# A nanobody against a MazEF toxin

The target is the mRNA-degrading endonuclease toxin of an actinomycete MazEF toxin-antitoxin module. The site takes in several β-strands, their adjoining loops and the C-terminal helix. Every structure and outcome here is a computed prediction, with no assay behind it.

Target sequence: MTKFARGQVWRADVPFNDEPAAGKYRPVVVIGISKFGNDEDGVLLVVPVTSFGDGGSPRNGDVVIDDHSQAGLKGRSWARARRLWGLSPRALDAQKGSTGTVSPEVMSAILTEVEKLF

Starting nanobody, 125 residues: EVQLVESGGGLVQPGGSLRLSCAASGVTFDLSRTGWFRQAPGKGREFVATHLSILPLVRTNYADSVKGRFTISRDNAGNSVYLQMNSLRAEDTAVYYCLFKVLRIAGPATVLDYWGQGTQVTVSS

A model of the two together, with the target as the first chain:
């Protein structure tokens, strides 16, 4: 049974190297899961999200999330699409499920920026 | 550790075909860029073809000199990449190298380049 899907928003401990994180956890958008050999857990690939209300601002490569209620976010936010982060899926075990899902348009924009890392 | 094994090179007549293979061992990646580069004697390494997979998004790109003749593909199981080379010309003679750009996952994701050792393609009468 697949717990994670691309576009889902979860909360995870993912620091920004150049910005203080608000609280212990922040929203992340799931990009996918990458497996190592036959490890069934794999590595969950995410990009971090920050609310405009938490300070900071979007930079080149960041994607604004205007449809924030669908994503389970309190207000307008942005995803730092080029700050991919790998997590153990077990780091999210305490959560009952995702808080929401970004729109297909936002997800497409995130993937476009992620591809530029390669 | 990622290891790349190239195969399929050899001697072929002009107009002939070869299929190069590159197998990555030990790891499967759903998010990667793979590609082929070549190096002729006395020249630098030049781009041939690339395949980007961010499933379901797939993008391929080719050098102008090979468009319409070469096709890059990747098997559905994930760890092998192919270059089908048709209508070969003498100017295609080179050592062909595969490249995998893969994520190193240790908190922040970092893109790492892995190169094969190369396989010789010689197009001659």
């Amino acid at each position: 049974m697949t717990k994670f899907a691309r576009g889902q928003v979860w909360r995870a401990d993912v620091p920004f190297n150049d910005e203080p994180a608000a609280g212990k956890y922040r929203p992340v958008v799931v990009i996918g899961i990458s497996k190592f050999g036959n490890d069934e857990d794999g590595v969950l690939l995410v990009v971090p999200v920050t609310s405009f209300g938490d300070g900071g601002s979007p930079r080149n490569g960041d994607v604004v999330i205007d449809d924030h209620s669908q994503a389970g976010l309190k207000g307008r936010s942005w995803a730092r699409a080029r700050r991919l982060w790998g997590l153990s899926p077990r780091a999210l075990d305490a959560q009952k499920g995702s808080t929401g899902t970004v729109s297909p348009e936002v997800m497409s924009a995130i993937l476009t920026e992620v591809e530029k890392l390669f | 550790e990622v290891q790349l094994v190239e195969s399929g090179g050899g001697l072929v007549q002009p107009g002939g075909s070869l299929r190069l293979s590159c197998a990555a061992s030990g790891v499967t990646f759903d998010l990667s860029r793979t590609g082929w580069f070549r190096q002729a004697p006395g020249k630098g390494r030049e781009f041939v073809a690339t395949h980007l997979s961010i499933l379901p998004l797939v993008r391929t790109n080719y050098a102008d000199s090979v468009k319409g003749r070469f096709t890059i593909s990747r098997d559905n199981a994930g760890n092998s990449v192919y270059l089908q080379m048709n209508s070969l010309r003498a100017e295609d003679t080179a050592v062909y190298y595969c490249l995998f750009k893969v994520l190193r996952i240790a908190g922040p994701a970092t893109v790492l380049d892995y190169w094969g050792q190369g396989t010789q393609v010689t197009v001659s009468s």

Numbering runs sequentially along each chain and follows no antibody scheme. Initially, the binder's CDR1 lies near the target's F36 and terminal F118, CDR2 meets the helix at E115, and CDR3 runs along L84 to G86. Each design is made from, and compared with, the best so far, which I call the template.

## CDR3 and the edge of the target's sheet

We begin with V to L at position 111, where the binder's valine rests against the target's L117 and F118. The design ranks worse. No reliable pose emerges, so I can only suggest that the longer leucine fits this spot less well.

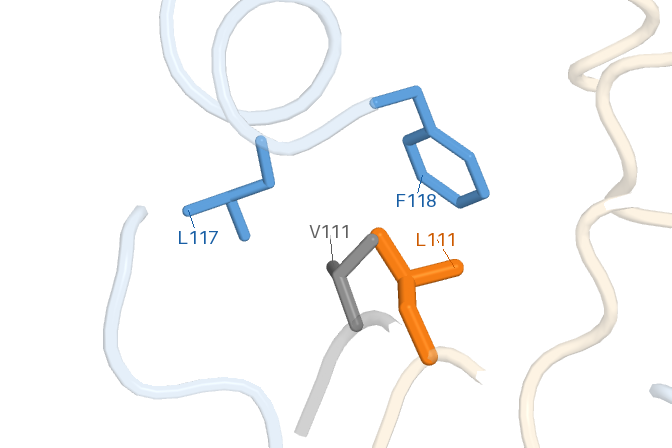
V to L at position 111 beside the target's L117 and F118, with the old side chain gray, the new one orange and target residues blue. Throughout, dashed lines are the polar contacts of just the one model drawn; only those that persist from model to model count as bonds in the text.

The next design combines S to Y at position 32, R to W at 33, L to Y at 103 and P to V at 108. The binder's S32 grazes the target's F118, while R33 packs against it and hydrogen-bonds to its backbone. Binder L103 touches target L84 and F118, and the proline sits on target W85. This ranks far worse, with no dependable placement. Several new aromatics may crowd the target's C-terminus, but no single substitution can be blamed.

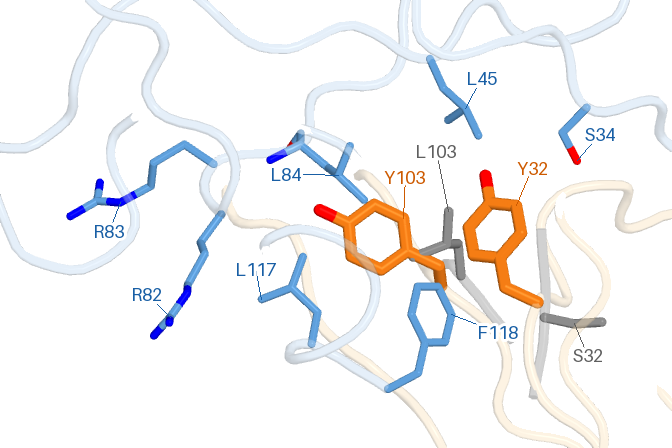
L to Y at 103 and S to Y at 32, laid onto the template's pose near the target's L45, L84 and F118.

Now take P to L at position 108 alone, replacing the proline on the target's W85. It ranks better and becomes the template. The leucine keeps W85 and reaches target R83, while binder L103 picks up target F36. Probably the longer, more flexible side chain covers more of the tryptophan and the arginine's aliphatic stem.

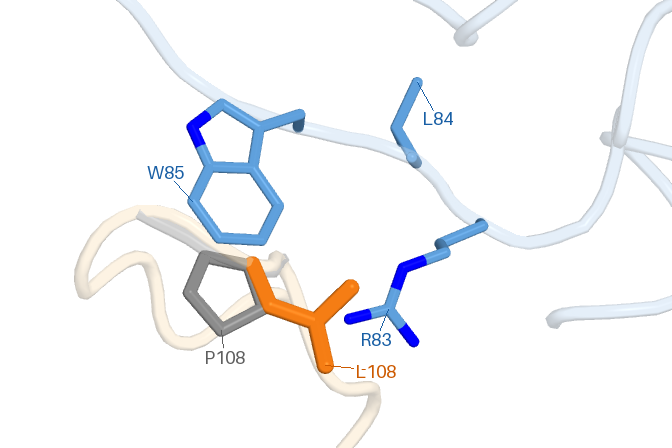
P to L at position 108, with the target's R83, L84 and W85.

Then come I to V at position 105, G to F at 107, A to V at 109 and V to I at 111. The isoleucine touches the target's F36, V43 and G86, and the valine its L117 and F118. The glycine and alanine pair backbone to backbone with target G86 and L84 respectively, the alanine also packing on L84. The result ranks far worse, and the binder finds no convincing pose. Backbone pairing demands close approach, which added bulk could obstruct, though the substitutions cannot be separated.

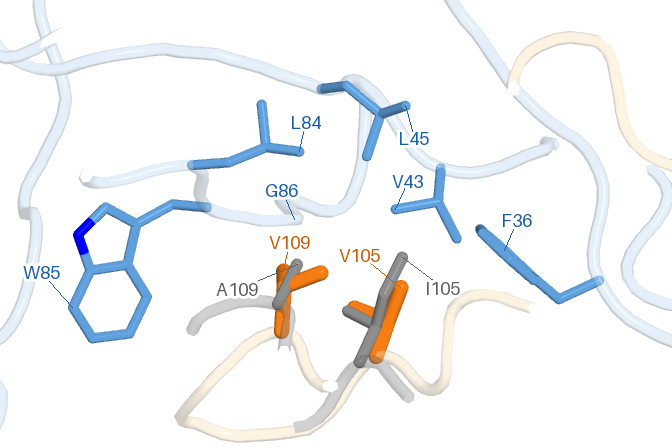
I to V at 105 and A to V at 109, among the target's F36, V43, L45 and L84 to G86.

Another design pairs L to A at position 108 with A to T at 109, altering the residues that cover the target's R83 and W85 and pair with its L84. It too ranks far worse. With no trustworthy complex to inspect, I suspect lost hydrophobic cover, an awkward β-branch beside the paired backbone, or both.

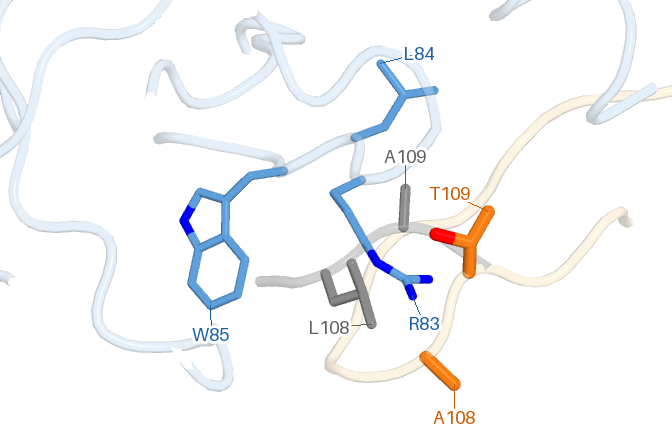
L to A at 108 and A to T at 109, beside the target's R83, L84 and W85.

## CDR2 and the tip of CDR3

Here we have I to L at position 54, L to V at 55, I to L at 105 and L to P at 108. In CDR2, the binder's I54 touches target E115, and the backbone of L55 hydrogen-bonds to target R6. In CDR3, I105 meets target F36, V43 and G86, and L108 covers R83 and W85. The combination ranks worse. Residue 54 shifts to target L111, residue 55 packs on R6 without the hydrogen bond, 105 loses F36 and 108 loses R83. Binder F29 and L103 gain target L45 amid other rearrangements. Restoring the proline plausibly contributes, given the earlier single substitution.

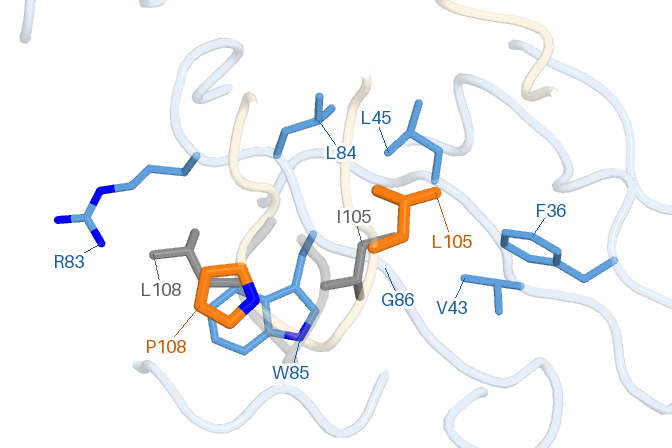
I to L at 105 and L to P at 108, with the target's F36, V43, R83, W85 and G86.

With I to F at position 105, only the binder residue facing the target's F36, V43 and G86 changes. This design ranks worse. The ring keeps those partners and adds target L45, which binder L31 also reaches, but binder L103 loses F36. The contacts do not clearly explain the result.

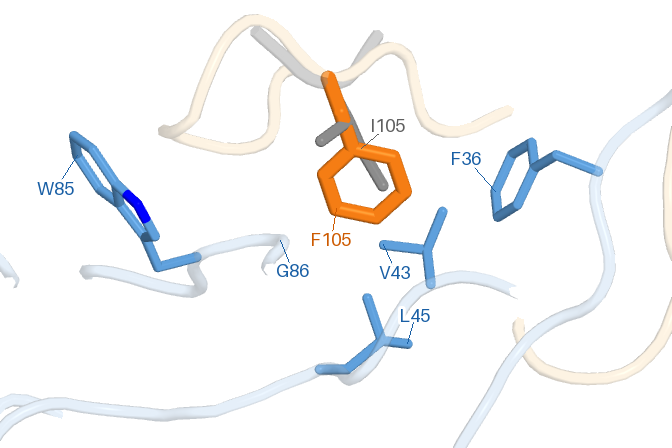
I to F at position 105, with the target's F36, V43, L45 and G86.

## CDR1 and the neighbouring CDR3 residues

In CDR1 come G to I at position 26 and L to F at 31. The glycine has no stable partner in this template, and the leucine touches the target's F36 and F118. The pair ranks better, and both are carried forward. Binder I26 still makes no steady contact, but F31 lies along the target's G32, I33 and S34 and touches L45 and F118. Binder L103 trades target F36 for L45, and the backbone of I54 bonds to target R6. A flat ring suits a strand left open by glycine, so F31 is the likelier contributor, although it is not tested alone.

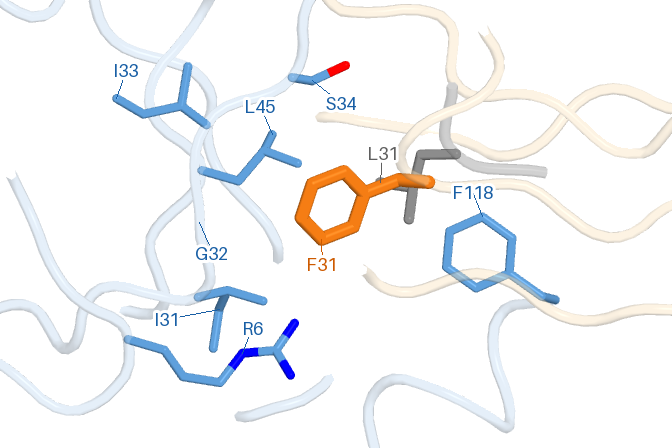
L to F at position 31, with the target's G32, I33, S34, L45 and F118.

I to F at position 105 returns on this template, where the isoleucine touches the target's V43 and L45. Again it ranks worse. The ring adds target F36 and G86, while binder D30 loses a hydrogen bond to the backbone of target K35. In both backgrounds a neighbouring contact goes, suggesting that the bulk disturbs nearby packing.

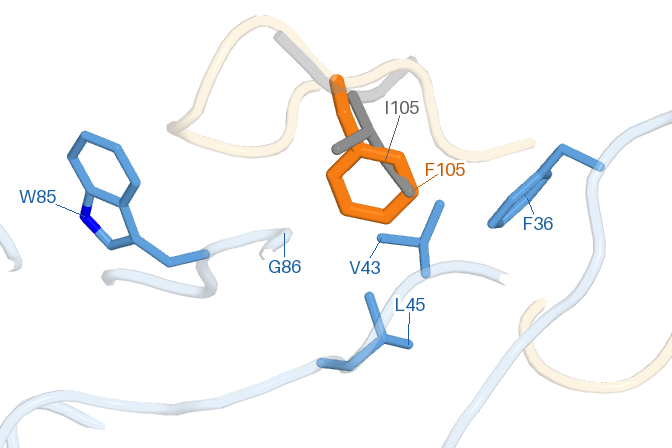
I to F at position 105 in the newer template, beside the target's F36, V43, L45 and G86.

Next are I to R at position 26, which lacks a steady partner, and G to R at 107, whose backbone pairs with the target's G86. The design ranks worse. Binder R26 finds no lasting contact. R107 keeps the pairing, packs on target W85 and hydrogen-bonds to the backbone of target D13, but the bond from binder D30 to target K35 disappears. Perhaps the loop prefers glycine's conformational freedom; the contacts leave this open.

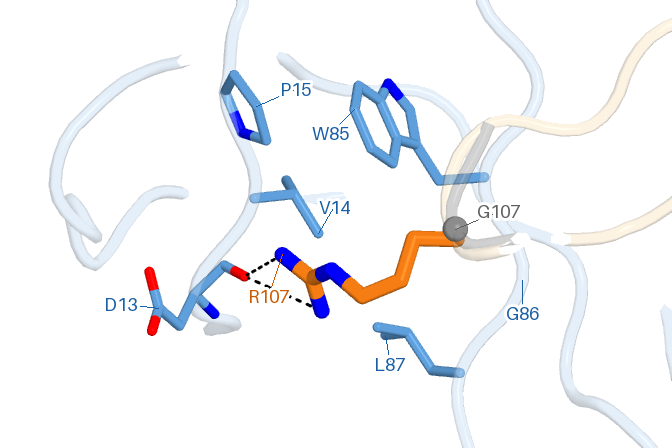
G to R at position 107, near the target's D13, W85 and G86.

S to R at position 32 comes with K to G at 101. The serine only brushes the target's F118, whereas the lysine packs against it. This ranks far worse, leaving no credible pose. A glycine might loosen the base of CDR3, or the arginine might intrude, but either is conjecture.

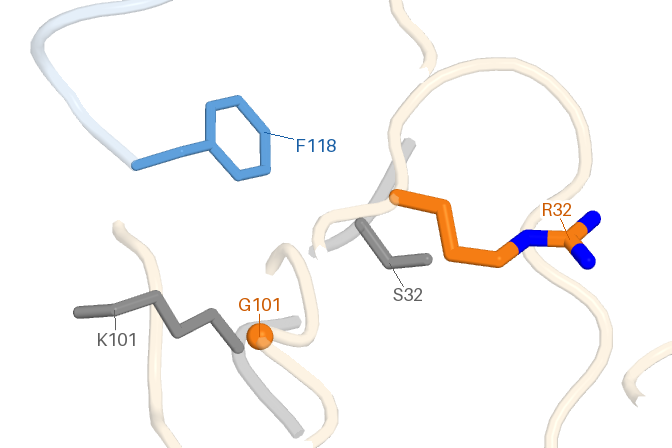
S to R at 32 and K to G at 101, beside the target's F118.

## The helix and the loop at K35

One design spans all three CDRs: T to D at position 28, I to V at 54, L to R at 57 and K to S at 101. The threonine grazes the target's K35. The isoleucine touches target E115 and F118 and bonds through its backbone to R6, the leucine rests on E115, and the lysine on F118. It ranks better, and all four substitutions enter the template.

Binder R57 now forms a salt bridge with target E115, hydrogen-bonds to S108 and T112, and packs on L111. Binder D28 hydrogen-bonds to target S34 and the K35 backbone, while D30's bond there goes. Binder V54 keeps its packing but not the bond to target R6, which P56 now touches, and S101 scarcely reaches F118. Arginine looks well matched to this polar, acidic helix face, and aspartate to the loop's hydrogen-bond donors, but the credit is shared.

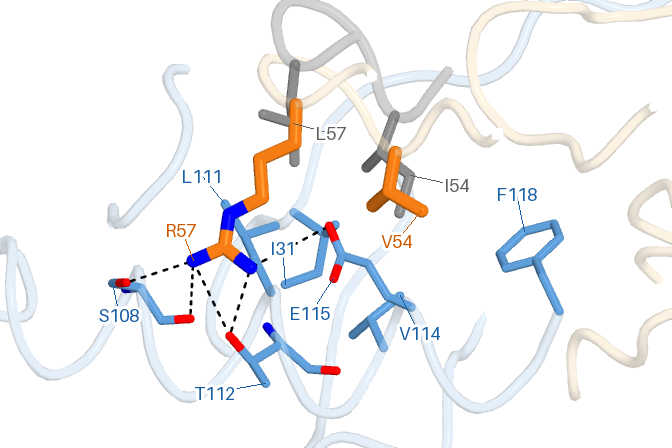
I to V at 54 and L to R at 57, with the target's S108, L111, T112, E115 and F118.

D to P at position 28 replaces the aspartate bonded to the target's S34 and K35. The design ranks worse. Proline packs on target F36 instead, binder F31 gains target I31, and binder L103 loses target L45. Since proline cannot reproduce those hydrogen bonds, I infer that they matter.

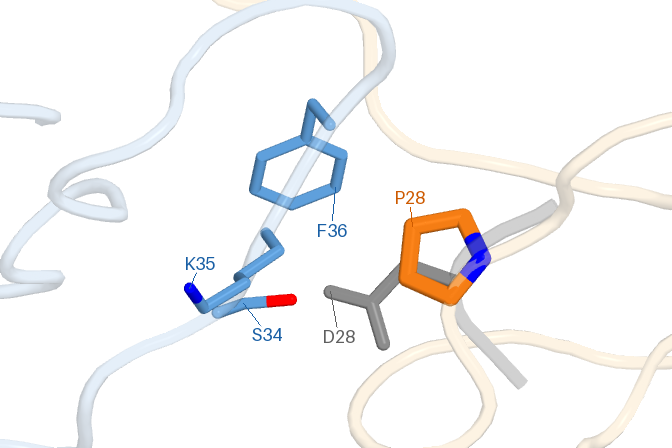
D to P at position 28, with the target's S34, K35 and F36.

Consider F to I at position 31 with S to R at 32. The phenylalanine covers the target's G32 to S34 and L45, and the serine skims F118. Together they rank worse. The isoleucine touches only F118, and the arginine barely does. Binder F29 moves onto target I33, S34 and V43, but binder I105 loses target V43 and L45, and V54 loses F118. Removing the ring may unsettle the whole hydrophobic patch, though the arginine could also contribute.

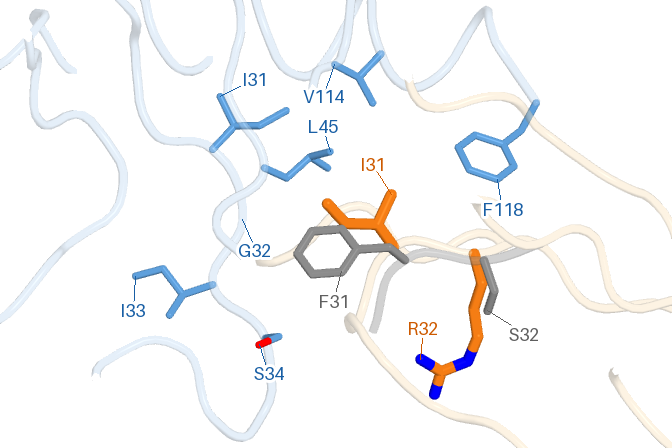
F to I at 31 and S to R at 32, near the target's G32 to S34, L45 and F118.

In CDR2, P to E at position 56 accompanies R to I at 57. The proline packs on the target's R6, and the arginine engages S108, L111, T112 and E115. This pairing ranks worse. The glutamate makes a salt bridge with R6, but the isoleucine retains only L111. Binder L55 loses its bond to R6 and F31 loses target S34, though both gain target I31. The new ion pair apparently cannot repay the lost polar network.

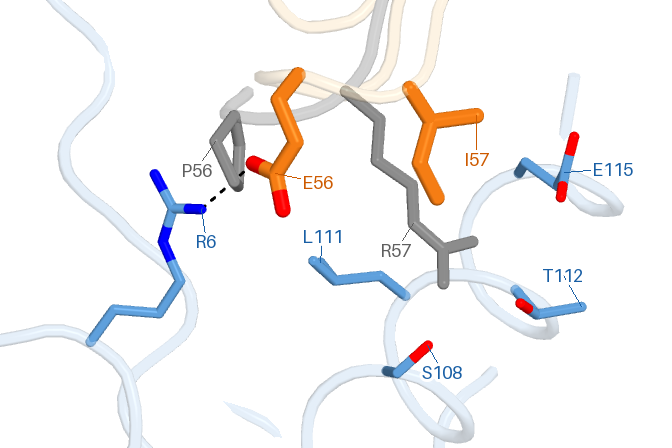
P to E at 56 and R to I at 57, with the target's R6, S108, L111, T112 and E115.

## The whole interface

The best design is the template carrying I26, D28, F31, V54, R57, S101 and L108. It ranks far better than the starting nanobody, and its interface is predicted with confidence.

Final sequence: EVQLVESGGGLVQPGGSLRLSCAASIVDFDFSRTGWFRQAPGKGREFVATHLSVLPRVRTNYADSVKGRFTISRDNAGNSVYLQMNSLRAEDTAVYYCLFSVLRIAGLATVLDYWGQGTQVTVSS

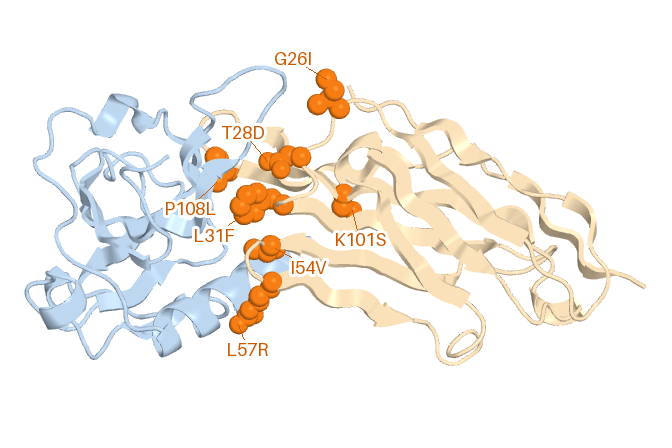
The final complex, with the target pale blue, the binder pale orange and side chains that differ from the start as orange spheres.

The predictions favor a hydrophobic centre with polar anchors at its edges. At the centre, that means a binder aromatic at 31 over the target's G32 to S34, and aliphatic residues at 103, 105 and 111 against target V43, L45, L84, L117 and F118. Binder L108 covers target R83 and W85, flanked by small residues at 107 and 109 that pair with the target's backbone. At the edges, the favored binder residues are aspartate at 28 for target S34 and K35, and arginine at 57 for the helix around E115. Binder R33 on target F118 and R59 on E115 persist, though neither is tested alone.

The predictions argue against phenylalanine at binder position 105, leucine at 111 and proline at 28 or 108. More tentatively, they discourage bulk at 32, 107 and 109, and replacing R57 with a hydrophobic residue. An added contact is not enough here if it unsettles the ones already in place.